# Swapping side chains on a minibinder for HPr

The target is the phosphocarrier protein HPr.

Target sequence: MSTRTTTIAAASGLHARPAAMFVQAASKSGLAVTIGRPGETPVDARSILSVMGLGAKFGETVELSAEGDNADEVLDTLVANLQTDPEA

Starting minibinder: SLSSAEMDRVLSAFAQWLFEDNGRRPVAVEVRGRRYVFEFEGAADTLREIFGGMMTDEQFRELKAAIKGVRESYAAYSRSLEILVRIYKANQ

The predicted pose of the binder on its target:
Amino acid sequence: MSTRTTTIAAASGLHARPAAMFVQAASKSGLAVTIGRPGETPVDARSILSVMGLGAKFGETVELSAEGDNADEVLDTLVANLQTDPEA
Amino acid sequence: SLSSAEMDRVLSAFAQWLFEDNGRRPVAVEVRGRRYVFEFEGAADTLREIFGGMMTDEQFRELKAAIKGVRESYAAYSRSLEILVRIYKANQ
Repeated sequence: MSTRTTTIAAASGLHARPAAMFVQAASKSGLAVTIGRPGETPVDARSILSVMGLGAKFGETVELSAEGDNADEVLDTLVANLQTDPEA
Repeated sequence: SLSSAEMDRVLSAFAQWLFEDNGRRPVAVEVRGRRYVFEFEGAADTLREIFGGMMTDEQFRELKAAIKGVRESYAAYSRSLEILVRIYKANQ
């Protein structure tokens, strides 16, 4: 299991368009990626219902996890996604 | 009523339609053997058909207004997706 911790760079938080772009990237990875607040039960990063329900705000810390041969590469890509504000 | 997995597919296709080319490129999704296509002229009607009784006339008008703004601002894109998620959650 690989993990990464990052903050949400989208000024409006991880909802609607930022959430949709993140979910799309996670879905294209081919891995079962999870996202959640540190210490809480994570949700499926490939589910737009779940990710929008998480409601992560601008500057909030989230933890990503994945398993697989390329998990570290996938997580680095998703971290870069979350560190970009697509609405800026 | 749609399962959460089925609804996730619907919302993902709709979000792709909204955000990848500002509604200019049609996006299709298959639900229970039926193919639906999101296009600018009928996206709200298509969603009403998929949501069925989950969506009231007032919610449909709100959704239609939000979709109308797709070419005008990114805020309108976010509002339409938020409306749909709220409708689905309210009917669980």

All structures and binding changes described here were predicted by a computational model, not measured.

## 1. M7L

M7L was evaluated for its effect on binding to HPr, and the prediction was strongly unfavorable. In the starting design, our first reference, M7 on binder helix 1 rested against target L49. With leucine there, the model could not place the binder reliably. Both side chains are hydrophobic, so the difference may lie in shape: methionine is long and flexible, while leucine is shorter and branched.

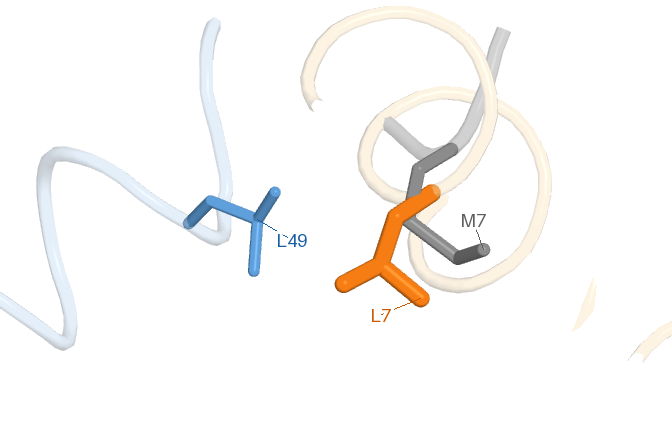
M7L beside target L49, with the old side chain in gray, the new one in orange and the target residue in blue. The close-ups each come from a single predicted structure, whose polar contacts are dashed; only those that persist from model to model count as bonds in the text.

## 2. A15L

Relative to the reference, A15L made the design a far poorer predicted binder. A15, on binder helix 1, only grazed target A20 and I48, and the leucine mutant had no dependable binding pose. A light contact can look like room to grow, but this spot may have had space for little more than a methyl group.

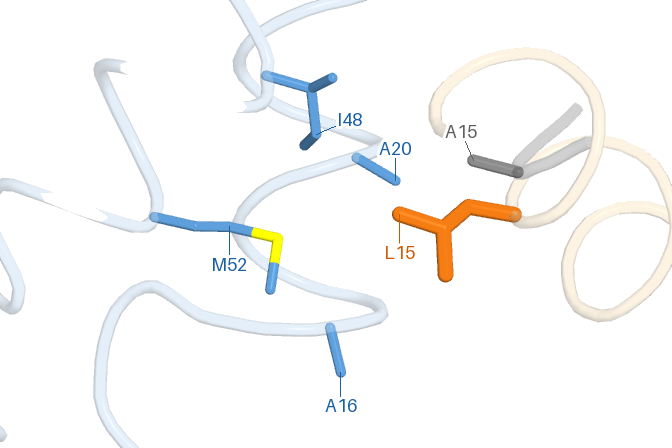
A15L with target A16, A20, I48 and M52.

## 3. V85F

V85F came out as a large predicted improvement and became the new reference. On binder helix 4, valine had packed against target L49 and M52. Phenylalanine kept both contacts and reached target G53 as well. Glycine has no side chain, so it plausibly leaves a shallow surface that an aromatic ring can cover.

Other contacts shifted too. Binder F19 traded target R17 for Q24, and binder L81 lost its packing against target I48 and M52.

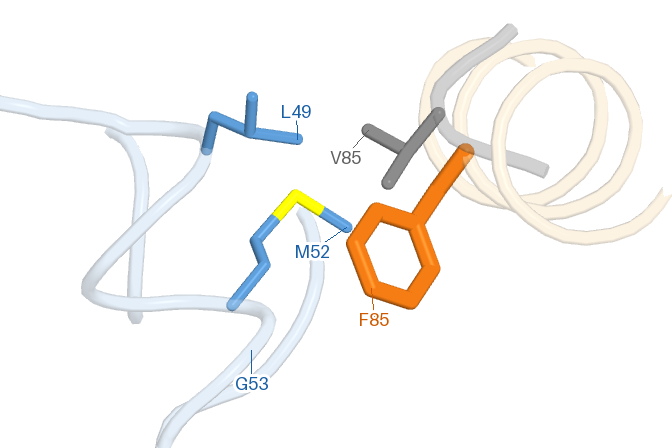
V85F with target L49, M52 and G53.

## 4. L11F and Y88S

L11F and Y88S were evaluated together, and the predicted effect on binding was strongly unfavorable. Binder L11, on helix 1, had touched target I48 and L49, while binder Y88, on helix 4, had leaned on that same L49. The double mutant gave no trustworthy complex. Crowding at position 11 or a polar group at position 88 could have contributed, but the two effects could not be separated.

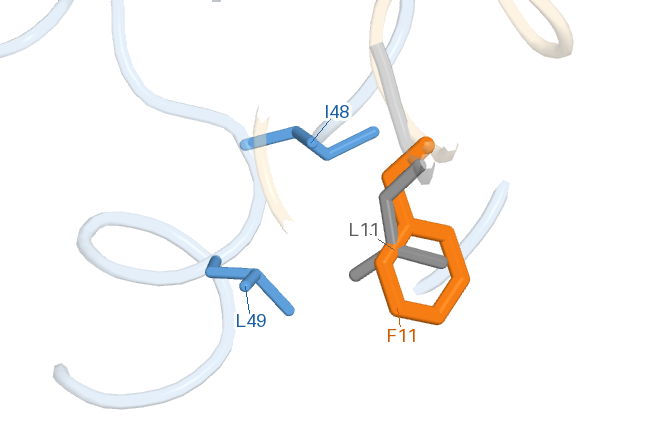
The L11F swap beside target I48 and L49.

## 5. E20H

Compared with the V85F reference, E20H produced a much poorer binder in the model. E20, on binder helix 1, had formed a hydrogen bond to target Q24, and histidine formed one too, so the contacts do not explain the drop. The loss of glutamate's particular combination of reach and negative charge is one possibility.

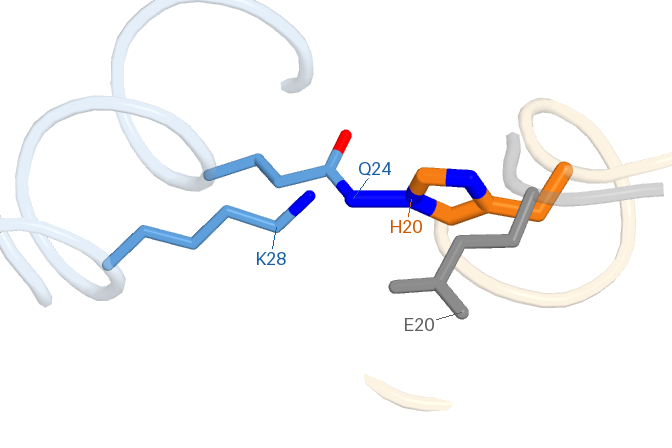
E20H with target Q24 and K28.

## 6. D8I

D8I registered as a large predicted regression from the reference. D8, on binder helix 1, had hydrogen-bonded to target S47 and to the backbone of target I48 and L49, while also packing against S47 and L49. The isoleucine mutant could not be positioned with any certainty.

These target residues sit where a loop turns into a helix. Backbone NH groups are typically exposed at the start of a helix, which probably makes this a good home for aspartate. An isoleucine side chain cannot accept their hydrogen bonds.

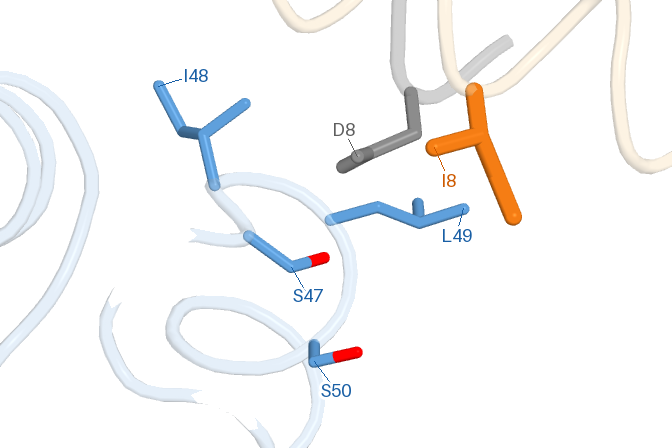
D8I laid onto the reference pose, with target S47, I48, L49 and S50.

## 7. E20T

When E20T was assessed for binding, the computed verdict was strongly unfavorable. The reference had a hydrogen bond from binder E20 to target Q24, whereas the mutant had no convincing pose. Threonine can form hydrogen bonds, but it is short, uncharged and less comfortable in a helix, and any of those traits may have counted against it.

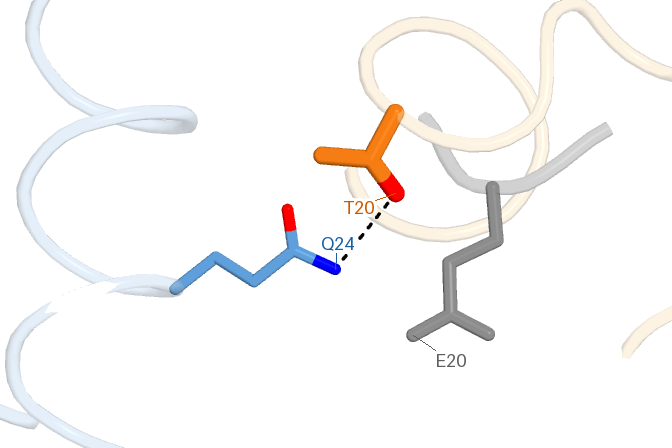
E20T beside target Q24.

## 8. Y88V

Relative to the reference, Y88V left the design a far poorer predicted binder. The contact between binder Y88 and target L49 gave way to a complex too uncertain to interpret. Valine branches right next to the backbone, which can be awkward in a helix, so this result need not mean that the tyrosine ring itself was required.

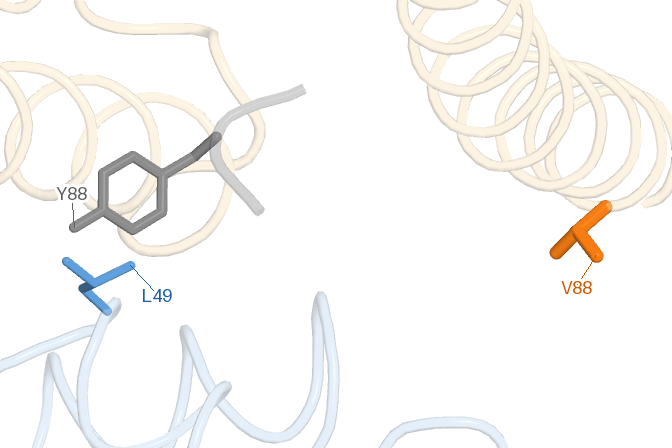
Y88V laid onto the reference pose, beside target L49.

## 9. E20D

E20D was a large step back from the reference in predicted binding. Aspartate kept the charge of binder E20, the hydrogen-bond partner of target Q24, yet the model no longer settled on a reliable arrangement. The side chains differ by a single methylene group, which suggests that negative charge alone was not enough and that length or helix preference mattered.

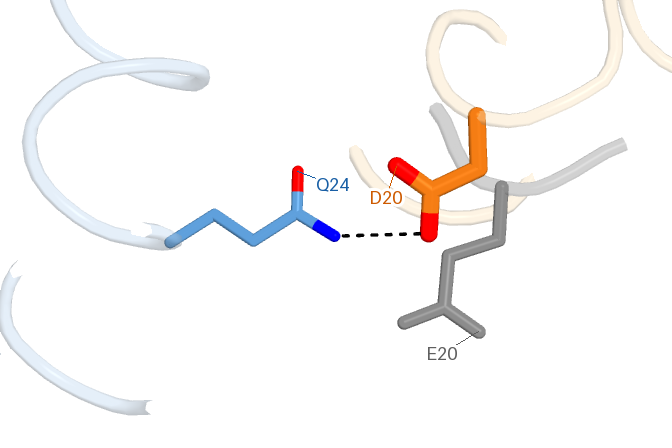
E20D beside target Q24.

## 10. D8Y

D8Y was evaluated next, and the binding prediction was strongly unfavorable. The swap removed the binder carboxylate that had bonded to target S47 and the backbone of I48 and L49, and no credible pose emerged. Tyrosine does offer a hydroxyl, but at the far end of a bulky ring it is probably badly placed to do aspartate's job.

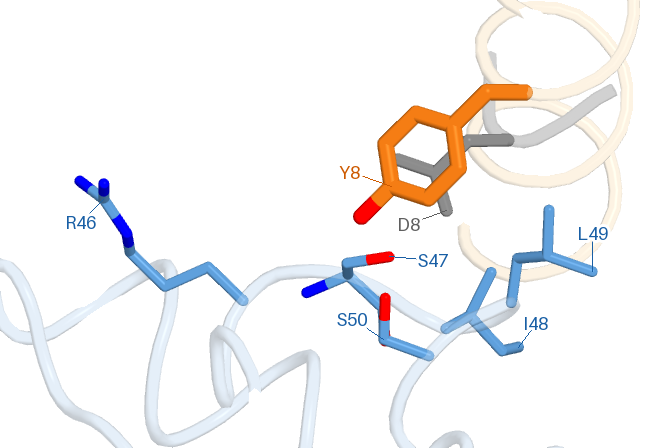
D8Y laid onto the reference pose, with target R46 through S50.

## 11. E82Y

Against the reference, E82Y made a much poorer binder by the model's estimate. E82, on binder helix 4, had both touched and hydrogen-bonded to target H15. Tyrosine packed against target H15 and A16 but made no such bond. The added surface contact apparently did not make up for losing a carboxylate well suited to the histidine ring.

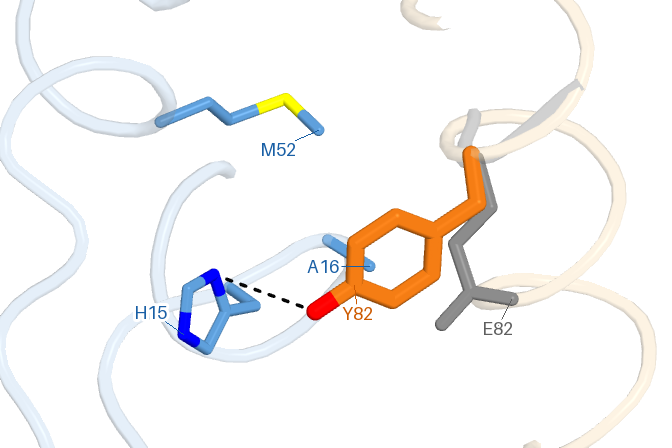
E82Y with target H15, A16 and M52.

## 12. L11R

L11R came out as a steep predicted regression. Binder L11 had nestled against target I48 and L49, and with arginine the binder's placement became uncertain. The likely problem was putting a long, charged side chain against two hydrocarbon ones, which offer nothing to replace the water that a charge gives up on burial.

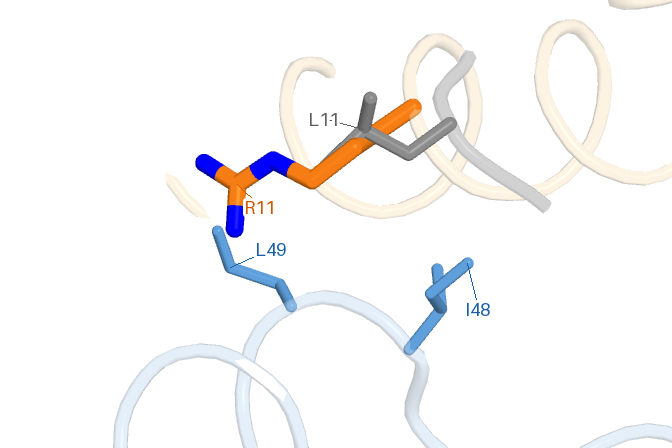
L11R laid onto the reference pose, with target I48 and L49.

## 13. D8E and Y74D

D8E and Y74D were assessed as a pair, and the predicted effect was strongly unfavorable. Binder E8 still hydrogen-bonded to target S47 and touched L49, but it lost aspartate's bonds to the target backbone and its packing against S47. On binder helix 4, Y74 had lain against target R17, and D74 formed a salt bridge with it instead.

Glutamate may be too long to fit the start of the target helix, although neither swap was tried alone and the blame cannot be assigned.

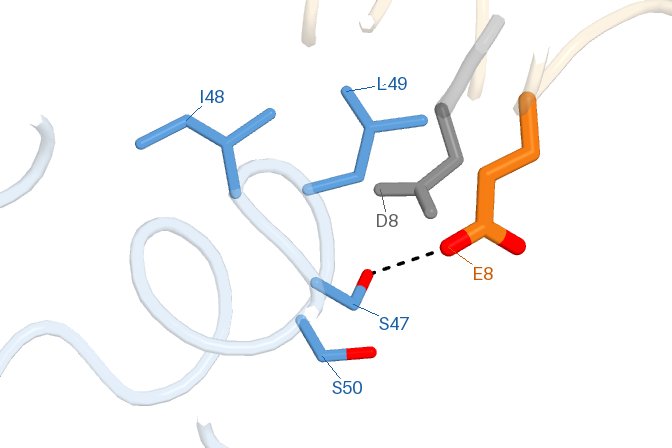
The D8E swap with target S47, I48, L49 and S50.

## 14. S12F and E20H

Relative to the reference, S12F with E20H gave a far poorer predicted binder. S12, on binder helix 1, had only brushed target I48, while F12 packed against target V23 and Q24. Binder H20 hardly reached Q24, and the hydrogen bond made by E20 was gone. Since E20H had already fared badly alone, we can say only that the new ring did not rescue it.

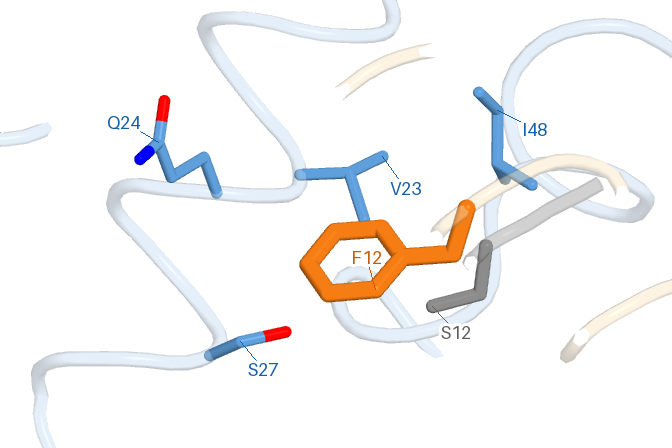
The S12F swap with target V23, Q24, S27 and I48.

## 15. Y74E

Y74E was a predicted regression, so the V85F design remained the reference. Glutamate replaced tyrosine's packing against target R17 with a salt bridge, and binder S78 lost a hydrogen bond to the backbone of that arginine. Salt bridges near a protein surface compete with water, and this one may have been worth less than the contacts it displaced.

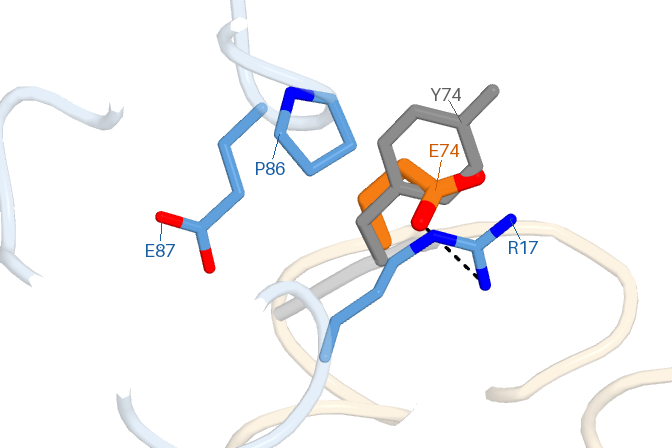
Y74E with target R17, P86 and E87.

## 16. Y74E and Y77R

Y74E and Y77R were evaluated together, and the prediction was strongly favorable. Both joined V85F in the reference. Binder E74 packed against target R17, as tyrosine had, and added a salt bridge to it, while also touching the like-charged target E87. On the same binder helix, Y77 had packed against target R17 and A20, whereas R77 simply sat near the positive charge of R17.

Binder F19 gained packing against target A16 and R17, plus a hydrogen bond from its own backbone to R17, and let go of target M21 and Q24. Binder S78 again lost its bond to the target backbone.

Comparison with mutant 15 shows that Y77R made the difference when E74 was present, though it was never tried alone. Its own contacts do not explain the gain. Perhaps removing the ring let binder F19 settle against target R17.

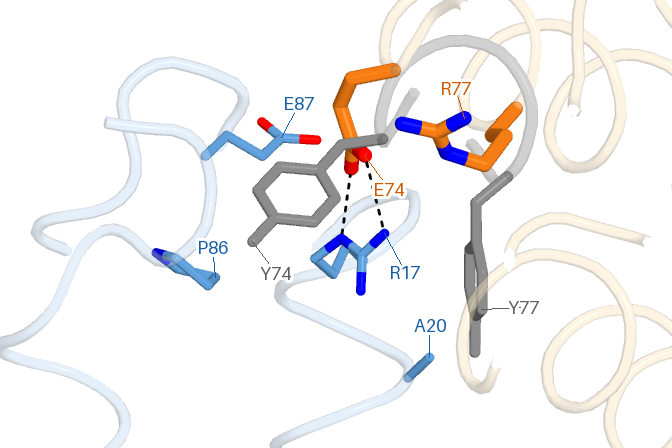
Y74E and Y77R with target R17, A20, P86 and E87.

## 17. S78L

Compared with the updated reference, S78L made the design a far poorer predicted binder. S78, on binder helix 4, had made only glancing contact with target A16 and E87, and leucine packed against A16. That added contact does not account for the loss, though a bulky hydrophobic group may be a poor fit so close to the target's charged E87.

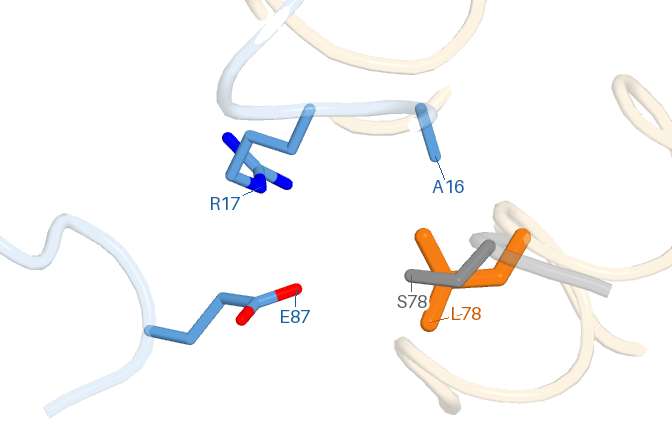
S78L with target A16, R17 and E87.

## 18. Y88A

Y88A came out as a predicted improvement on the reference and was kept. Where binder Y88 had packed against target L49, alanine scarcely met it. Binder Q92, in the terminal loop, picked up a contact with that leucine, while binder M7 and L11 lost theirs.

These contacts offer no clear reason for the gain. Alanine favors helices much more than valine does, which could explain the contrast with Y88V, although the two swaps were made on different references.

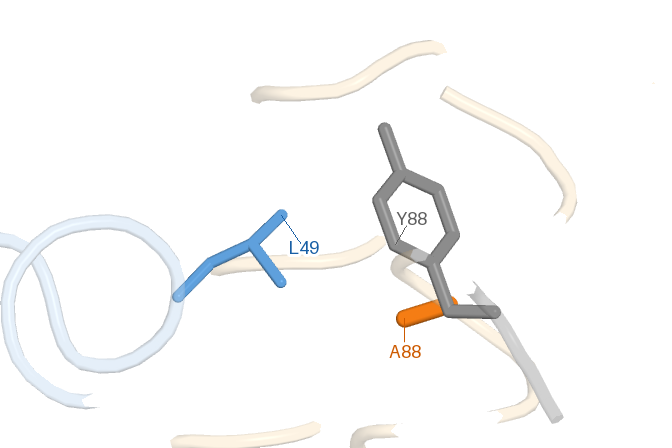
Y88A beside target L49.

## What HPr wants from a binder

The best-ranked design carried Y74E, Y77R, V85F and Y88A. It was predicted to bind far better than the start, and its interface was modelled with confidence.

Final sequence: SLSSAEMDRVLSAFAQWLFEDNGRRPVAVEVRGRRYVFEFEGAADTLREIFGGMMTDEQFRELKAAIKGVRESEAARSRSLEILFRIAKANQ

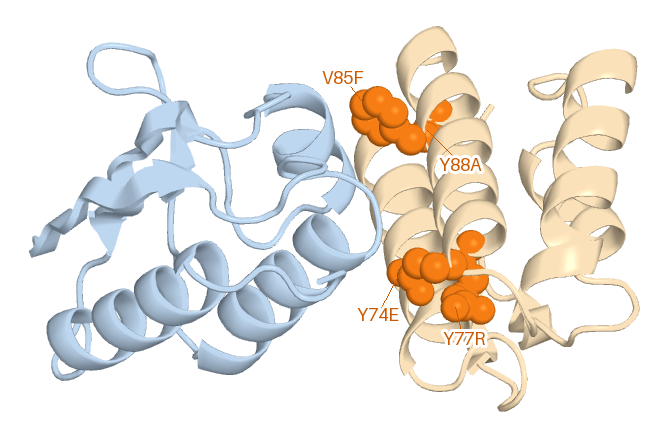
The whole final complex, with HPr in pale blue, the binder in pale orange and the side chains that differ from the start as orange spheres.

The predictions favor hydrophobic cover for the target's I48, L49, M52 and G53. In the final design, binder L11 met I48, L81 met M52 and target A16, and the aromatic F85 spanned L49, M52 and G53. A second binder ring, F19, lay against target A16, R17 and A20.

Around that core, they favor polar side chains of the proper length. Aspartate at binder position 8 engaged target S47 and the backbone of I48 and L49. Glutamate at binder position 20 reached target Q24 and outranked histidine, threonine and aspartate. Glutamate also beat tyrosine at binder position 82, although its earlier bond to target H15 was not among the final contacts.

Near target R17, the favored arrangement paired binder E74 with R77, alongside hydrogen bonds from binder N22 and the backbone of F19. The salt bridge from position 74 was not enough by itself. At binder position 88, a small alanine was preferred to tyrosine.

The predictions argue against leucine at binder positions 7, 15 and 78, arginine at 11, valine at 88, and giving up the backbone hydrogen bonds of D8. They also favor judging a swap together with its neighbors, since a new contact often came with poorer predicted binding.